# Nanobody mutations against a BapA prefix-like domain-containing protein

The target was the BapA prefix-like domain-containing protein of the Acinetobacter calcoaceticus/baumannii complex.

Target sequence, possibly a single domain: MVQVSLMANNASKNNTVDINVGQTKNIVVNPKEVAKIDINPEKISSITREGNSAIVHLKDGTEIVLENYFISENPQILFK

Starting nanobody, numbered sequentially: QVQLQESGGGLVQPGGSLRLSCIASGRTGNVYFIGWFRQVPGKERTFVSGINWKDDDTYYVNSVKGRFTISRDRAKNTVYLQMNSLKPEDTAVYYCAAKTYDRAKPYWGQGTQVTVSS

All structures and binding effects here were computed rather than measured, so each is a prediction.

## N30G

Binder N30, in CDR1, had no steady contact with the target. With glycine there, predicted affinity rose above that of the starting design, and the variant became the parent. G30 made no steady contact either, although binder Y101 now rested against target S45. Glycine may have let the loop adopt a more favorable backbone conformation.

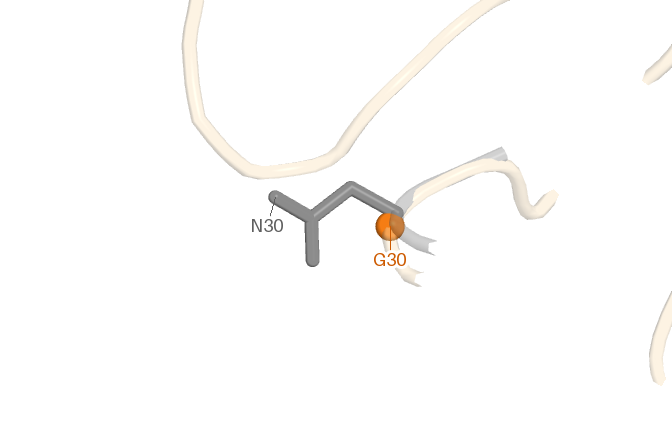
N30G, with the old side chain gray and the new residue orange; target residues, blue in close-ups, are too distant to appear. Here and below, any dashes link polar atoms that lie close in one sampled model; some don't hold up in repeat predictions, and the text doesn't count them.

## Y101K

Binder Y101, in CDR3, hydrogen-bonded to target S45 and lay against S45, S46 and H57, while its backbone bonded to target T48 and H57. Carrying Y101K, the binder was predicted to bind worse than the parent, so tyrosine stayed. Only the backbone bonds survived. Lysine may have brought a poorly accommodated charge while replacing none of the ring's contacts.

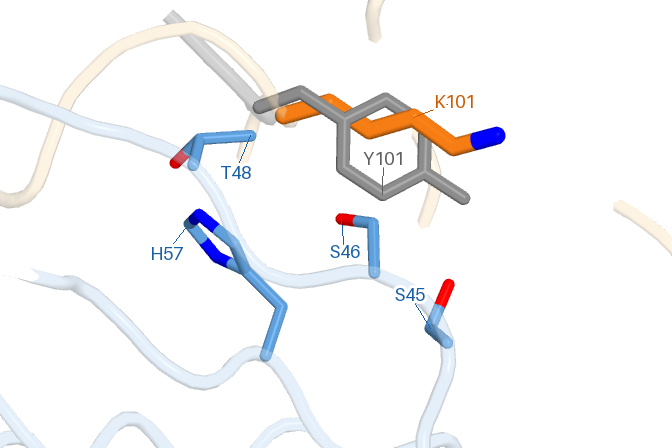
Y101K beside target S45, S46, T48 and H57.

## K54E

Binder K54, in CDR2, had no regular partner on the target. Bearing K54E, the binder was predicted to bind more strongly and became the parent. E54 hydrogen-bonded to target S45, while binder Y101 lost its backbone bond to target H57. The new bond may have helped, as may reversing a positive charge on a loop facing target K59.

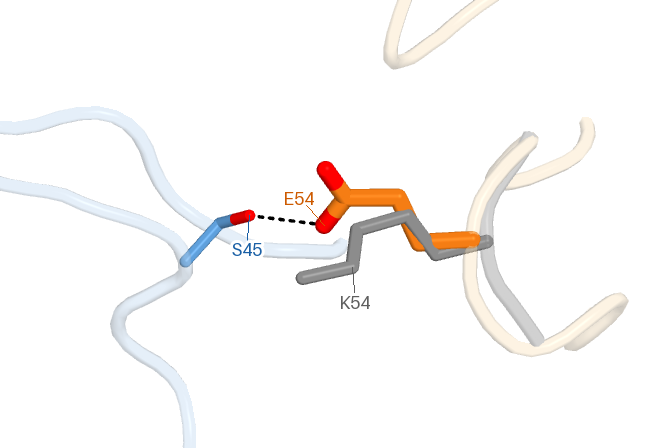
K54E beside target S45.

## Y32L and F33Y

In CDR1, binder Y32 hydrogen-bonded to target H57 and E63 and leaned on H57, while binder F33 covered target D60 and G61. With both mutations, predicted affinity fell far below the parent's, and neither was kept. The variant could not be placed reliably on the target. Leucine cannot make tyrosine's side-chain hydrogen bonds, a plausible cause, but the added hydroxyl at binder position 33 could also have mattered.

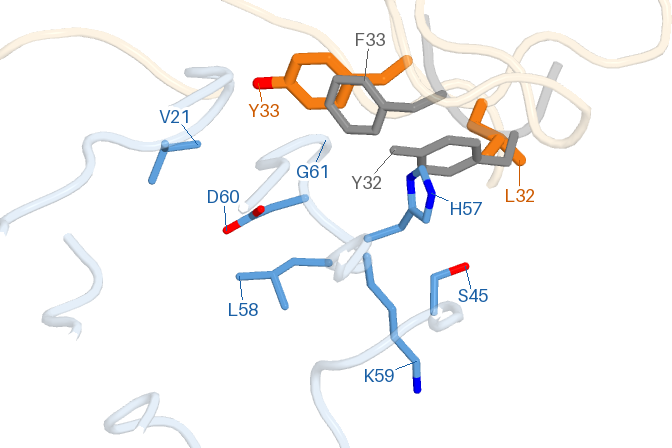
Y32L and F33Y with target V21, S45 and H57 through G61.

## N52Y and Y59E

In CDR2, binder N52 hydrogen-bonded to the backbone of target K59, and binder Y59 lay against target K59 and D60. Carrying N52Y and Y59E, the binder was predicted to bind far worse, and the parent stood. The variant adopted a different pose: binder Y52 met target A8 and N30, and binder E59 met target P31 and K32. Extra bulk at binder position 52, or an acid beside target D60, may have disfavored the original site.

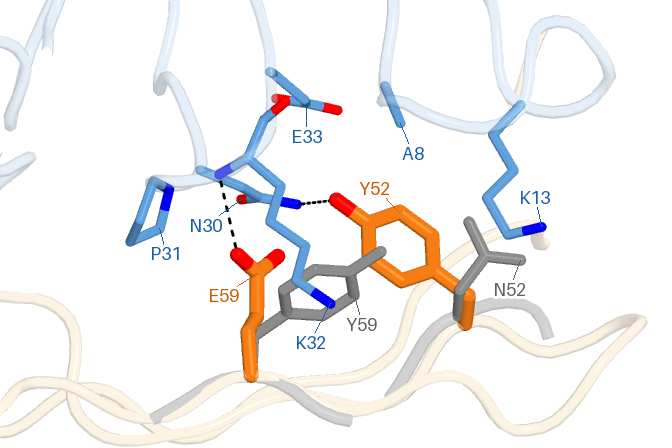
N52Y and Y59E, with the old binder laid onto the new pose near target A8, N30, P31 and K32.

## K99R

Binder K99, in CDR3, hydrogen-bonded to the backbones of target G22 and G61 and touched G61 and E63. Bearing K99R, the binder had about the same predicted binding strength, and lysine stayed. Arginine preserved those contacts, adding a hydrogen bond to target T24 and a salt bridge to target E63. The backbone of binder A104 also bonded to target T24. Either long, positive side chain apparently sufficed, and the extra contacts brought no evident gain.

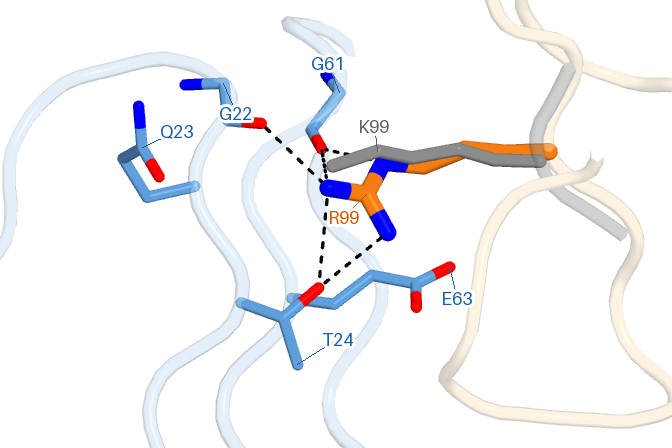
K99R among target G22, Q23, T24, G61 and E63.

## F33E

Binder F33 rested its ring on target D60 and G61. With glutamate there, predicted affinity dropped sharply, and the mutation was discarded. No dependable pose emerged. Glutamate probably removed a flat surface suited to the exposed backbone at glycine while bringing negative charge toward target D60.

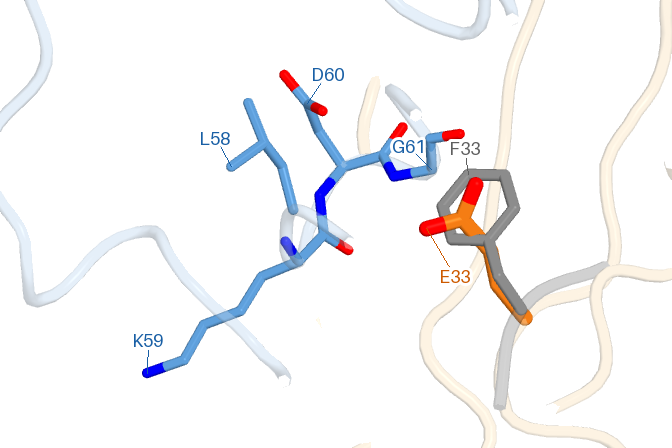
F33E laid onto the parent's pose, beside target L58 through G61.

## E54Q and Y59F

Binder E54 hydrogen-bonded to target S45, and binder Y59 contacted target K59 and D60. Carrying both mutations, the binder was predicted to bind worse than the parent, which was retained. Q54 and F59 made the same contacts as before, leaving the decline unexplained. The lost charge or the lost hydroxyl could have been responsible.

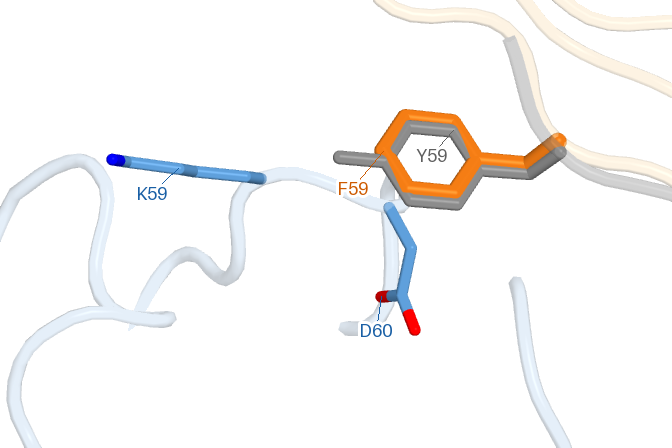
Y59F beside target K59 and D60.

## F33E and T100S

Binder F33 covered target D60 and G61, whereas binder T100, in CDR3, only grazed target H57 and E63. Bearing F33E and T100S, the binder was predicted to bind much less strongly, and both were dropped. Its placement was uncertain. F33E alone had already caused a large loss, so little could be learned about T100S.

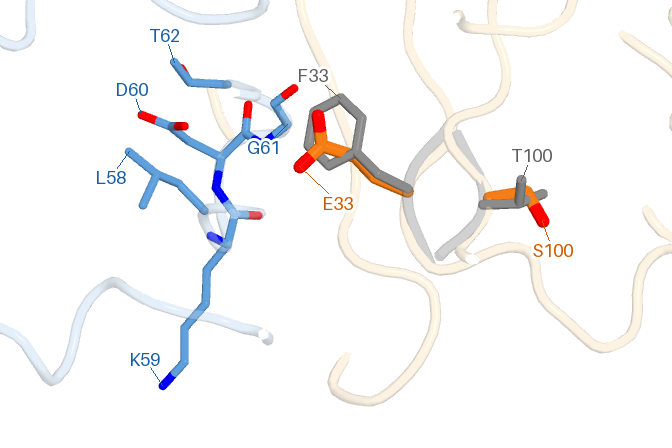
F33E and T100S laid onto the parent's pose, near target L58 through T62.

## D102T

Binder D102, in CDR3, made no consistent target contact. With threonine there, predicted affinity was essentially unchanged, and aspartate stayed. T102 merely brushed target E50, suggesting that this side chain contributed little to the interface.

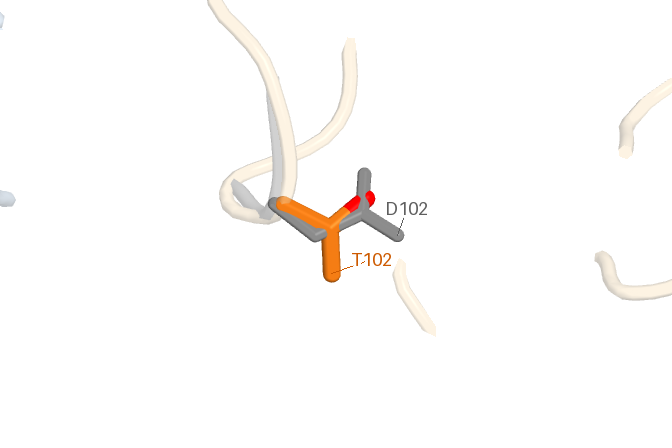
D102T, with no target residue close enough to draw.

## N52H and K105G

Binder N52 bonded to the backbone of target K59, while binder K105, in CDR3, had no steady contact. Carrying N52H and K105G, the binder was predicted to bind far better and became the parent.

H52 hydrogen-bonded to target S45 and nestled against S45 and K59, while G105 found no steady partner. Binder D55 and D57 gained salt bridges to target K59, and binder R103 reached target E50. Binder F47, E54 and K99 lost contacts with target G22, S45 and E63, respectively. Histidine may have seated CDR2 so that its acids could pair with the target lysine, but glycine may also have relaxed CDR3, and neither mutation was tested alone.

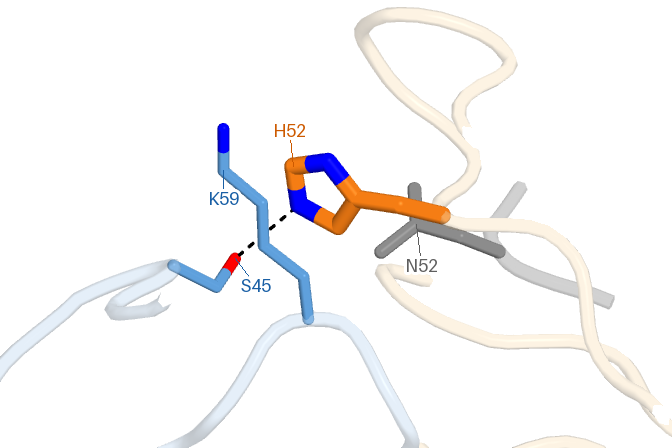
N52H beside target S45 and K59.

## K99N and Y101M

Binder K99 bonded to the backbones of target G22 and G61, and binder Y101 engaged target S45, S46 and H57. Bearing K99N and Y101M, the binder was predicted to bind far less strongly, so the parent stood. No convincing complex was obtained. Asparagine may have been too short to bridge the target's loops, although its effect could not be separated from that of methionine.

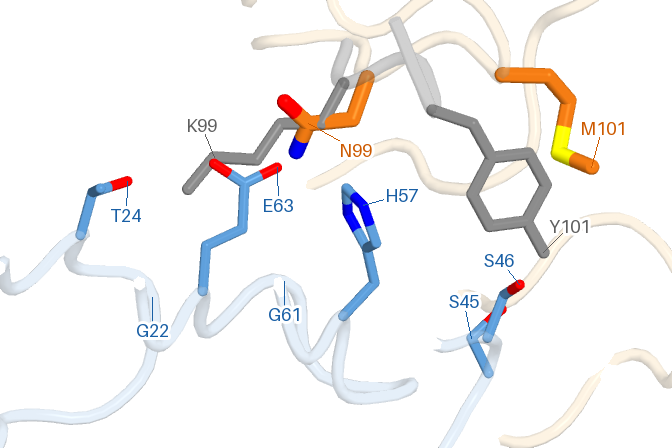
K99N and Y101M laid onto the parent's pose, near target G22, S45, S46, H57 and G61.

## Y32D

Binder Y32 lay against target H57 and E63 and hydrogen-bonded to both. With aspartate there, predicted affinity was greatly lowered, and tyrosine stayed. The pose could not be established. Aspartate probably lacked the necessary reach and surface, and its charge may have repelled target E63.

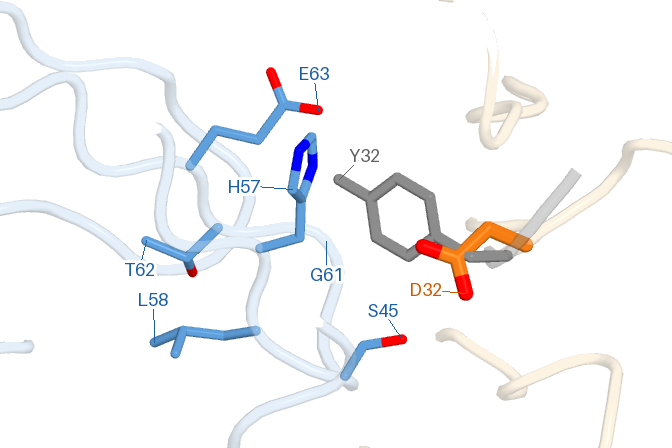
Y32D laid onto the parent's pose, with target residues including H57 and E63.

## H52N and W53T

Binder H52 contacted target S45 and K59, while its CDR2 neighbor W53 had no lasting contact. Carrying H52N and W53T, the binder was predicted to bind worse, and neither was kept. N52 touched target K59 and bonded to its backbone, and binder E54 regained target S45. Binder D57 lost its salt bridge to target K59, and binder Y32 no longer packed against target E63. This fitted a role for histidine in positioning CDR2, though W53T may have contributed.

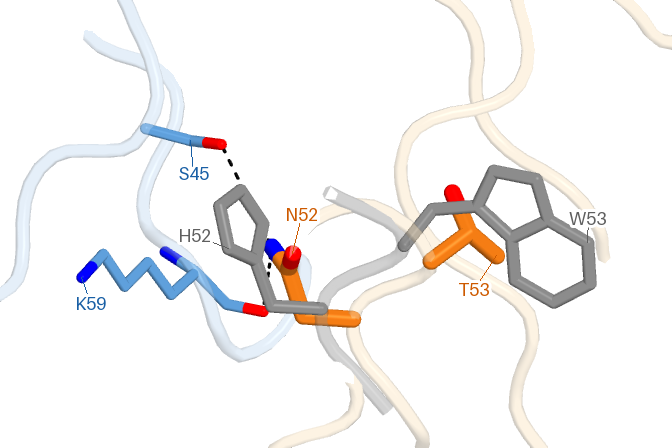
H52N and W53T near target S45 and K59.

## Y101Q

Binder Y101 hydrogen-bonded to target S45 and covered S45, S46 and H57. Bearing Y101Q, the binder was predicted to bind with roughly unchanged strength, and the parent was retained. Q101 made only a backbone bond to target H57, so the ring seemed dispensable here. The earlier loss with lysine may therefore have reflected its charge, or the different parent.

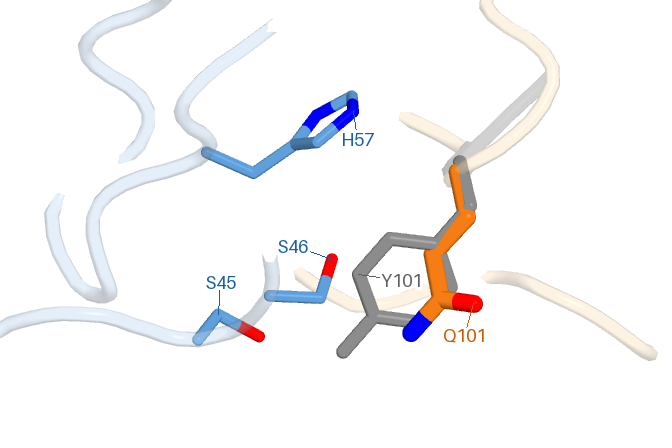
Y101Q beside target S45, S46 and H57.

## Y32Q

Binder Y32 engaged target H57 and E63 through both packing and hydrogen bonds. With glutamine there, predicted affinity fell steeply, and the mutation was discarded. Q32 instead touched target S45 and bonded to it and to the backbone of target L58, while binder Y101 lost contact with target H57. A neutral polar side chain apparently could not replace tyrosine's combination of ring and hydroxyl.

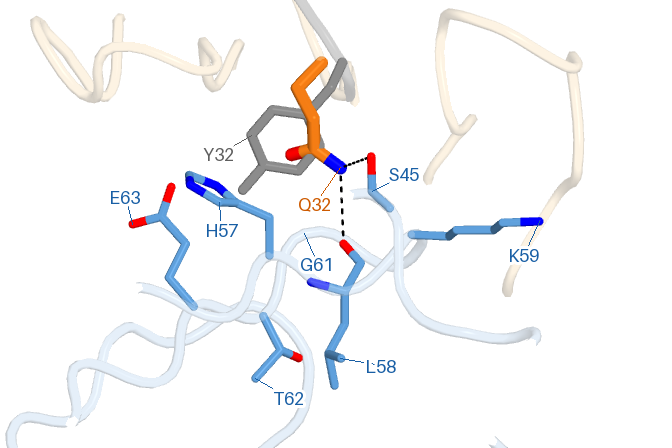
Y32Q with target residues including S45, H57, L58 and E63.

## N30G, N52H, K54E and K105G combined

The best design carried these four mutations. It had a confidently modeled interface and was predicted to bind far better than the starting nanobody.

Final sequence: QVQLQESGGGLVQPGGSLRLSCIASGRTGGVYFIGWFRQVPGKERTFVSGIHWEDDDTYYVNSVKGRFTISRDRAKNTVYLQMNSLKPEDTAVYYCAAKTYDRAGPYWGQGTQVTVSS

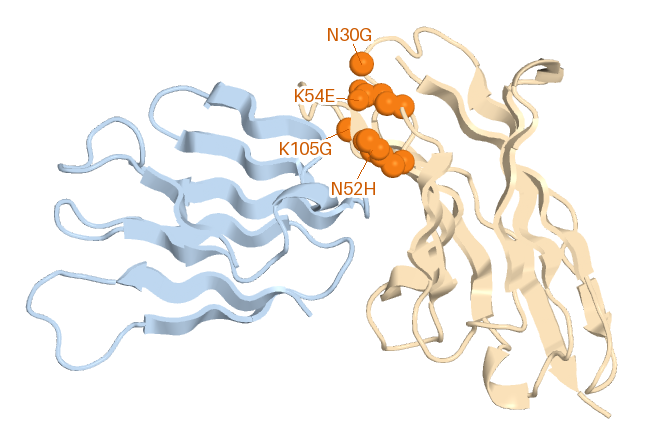
The final complex, with the target pale blue, the binder pale orange and side chains that differ from the start as orange spheres.

The predictions favored aromatic residues in CDR1: tyrosine at binder position 32 against target H57 and E63, and phenylalanine at binder position 33 over target D60 and G61. At binder position 99, either lysine or arginine reached the backbones of target G22 and G61.

Around target K59, they favored binder H52 and Y59 in an acidic CDR2 containing E54, D55 and D57, although the evidence for positions 52 and 59 came from paired mutations. Binder F37 and F47 covered target G22 and V21, and binder R103 paired with target E50 and E63, but these were never varied. Glycine was favored at binder position 30, while 101 tolerated glutamine and 102 threonine.

The predictions argued against acids at binder positions 32 and 33, which faced acidic target residues, against trading the Y32 ring for a flexible polar side chain, and against lysine at binder position 101.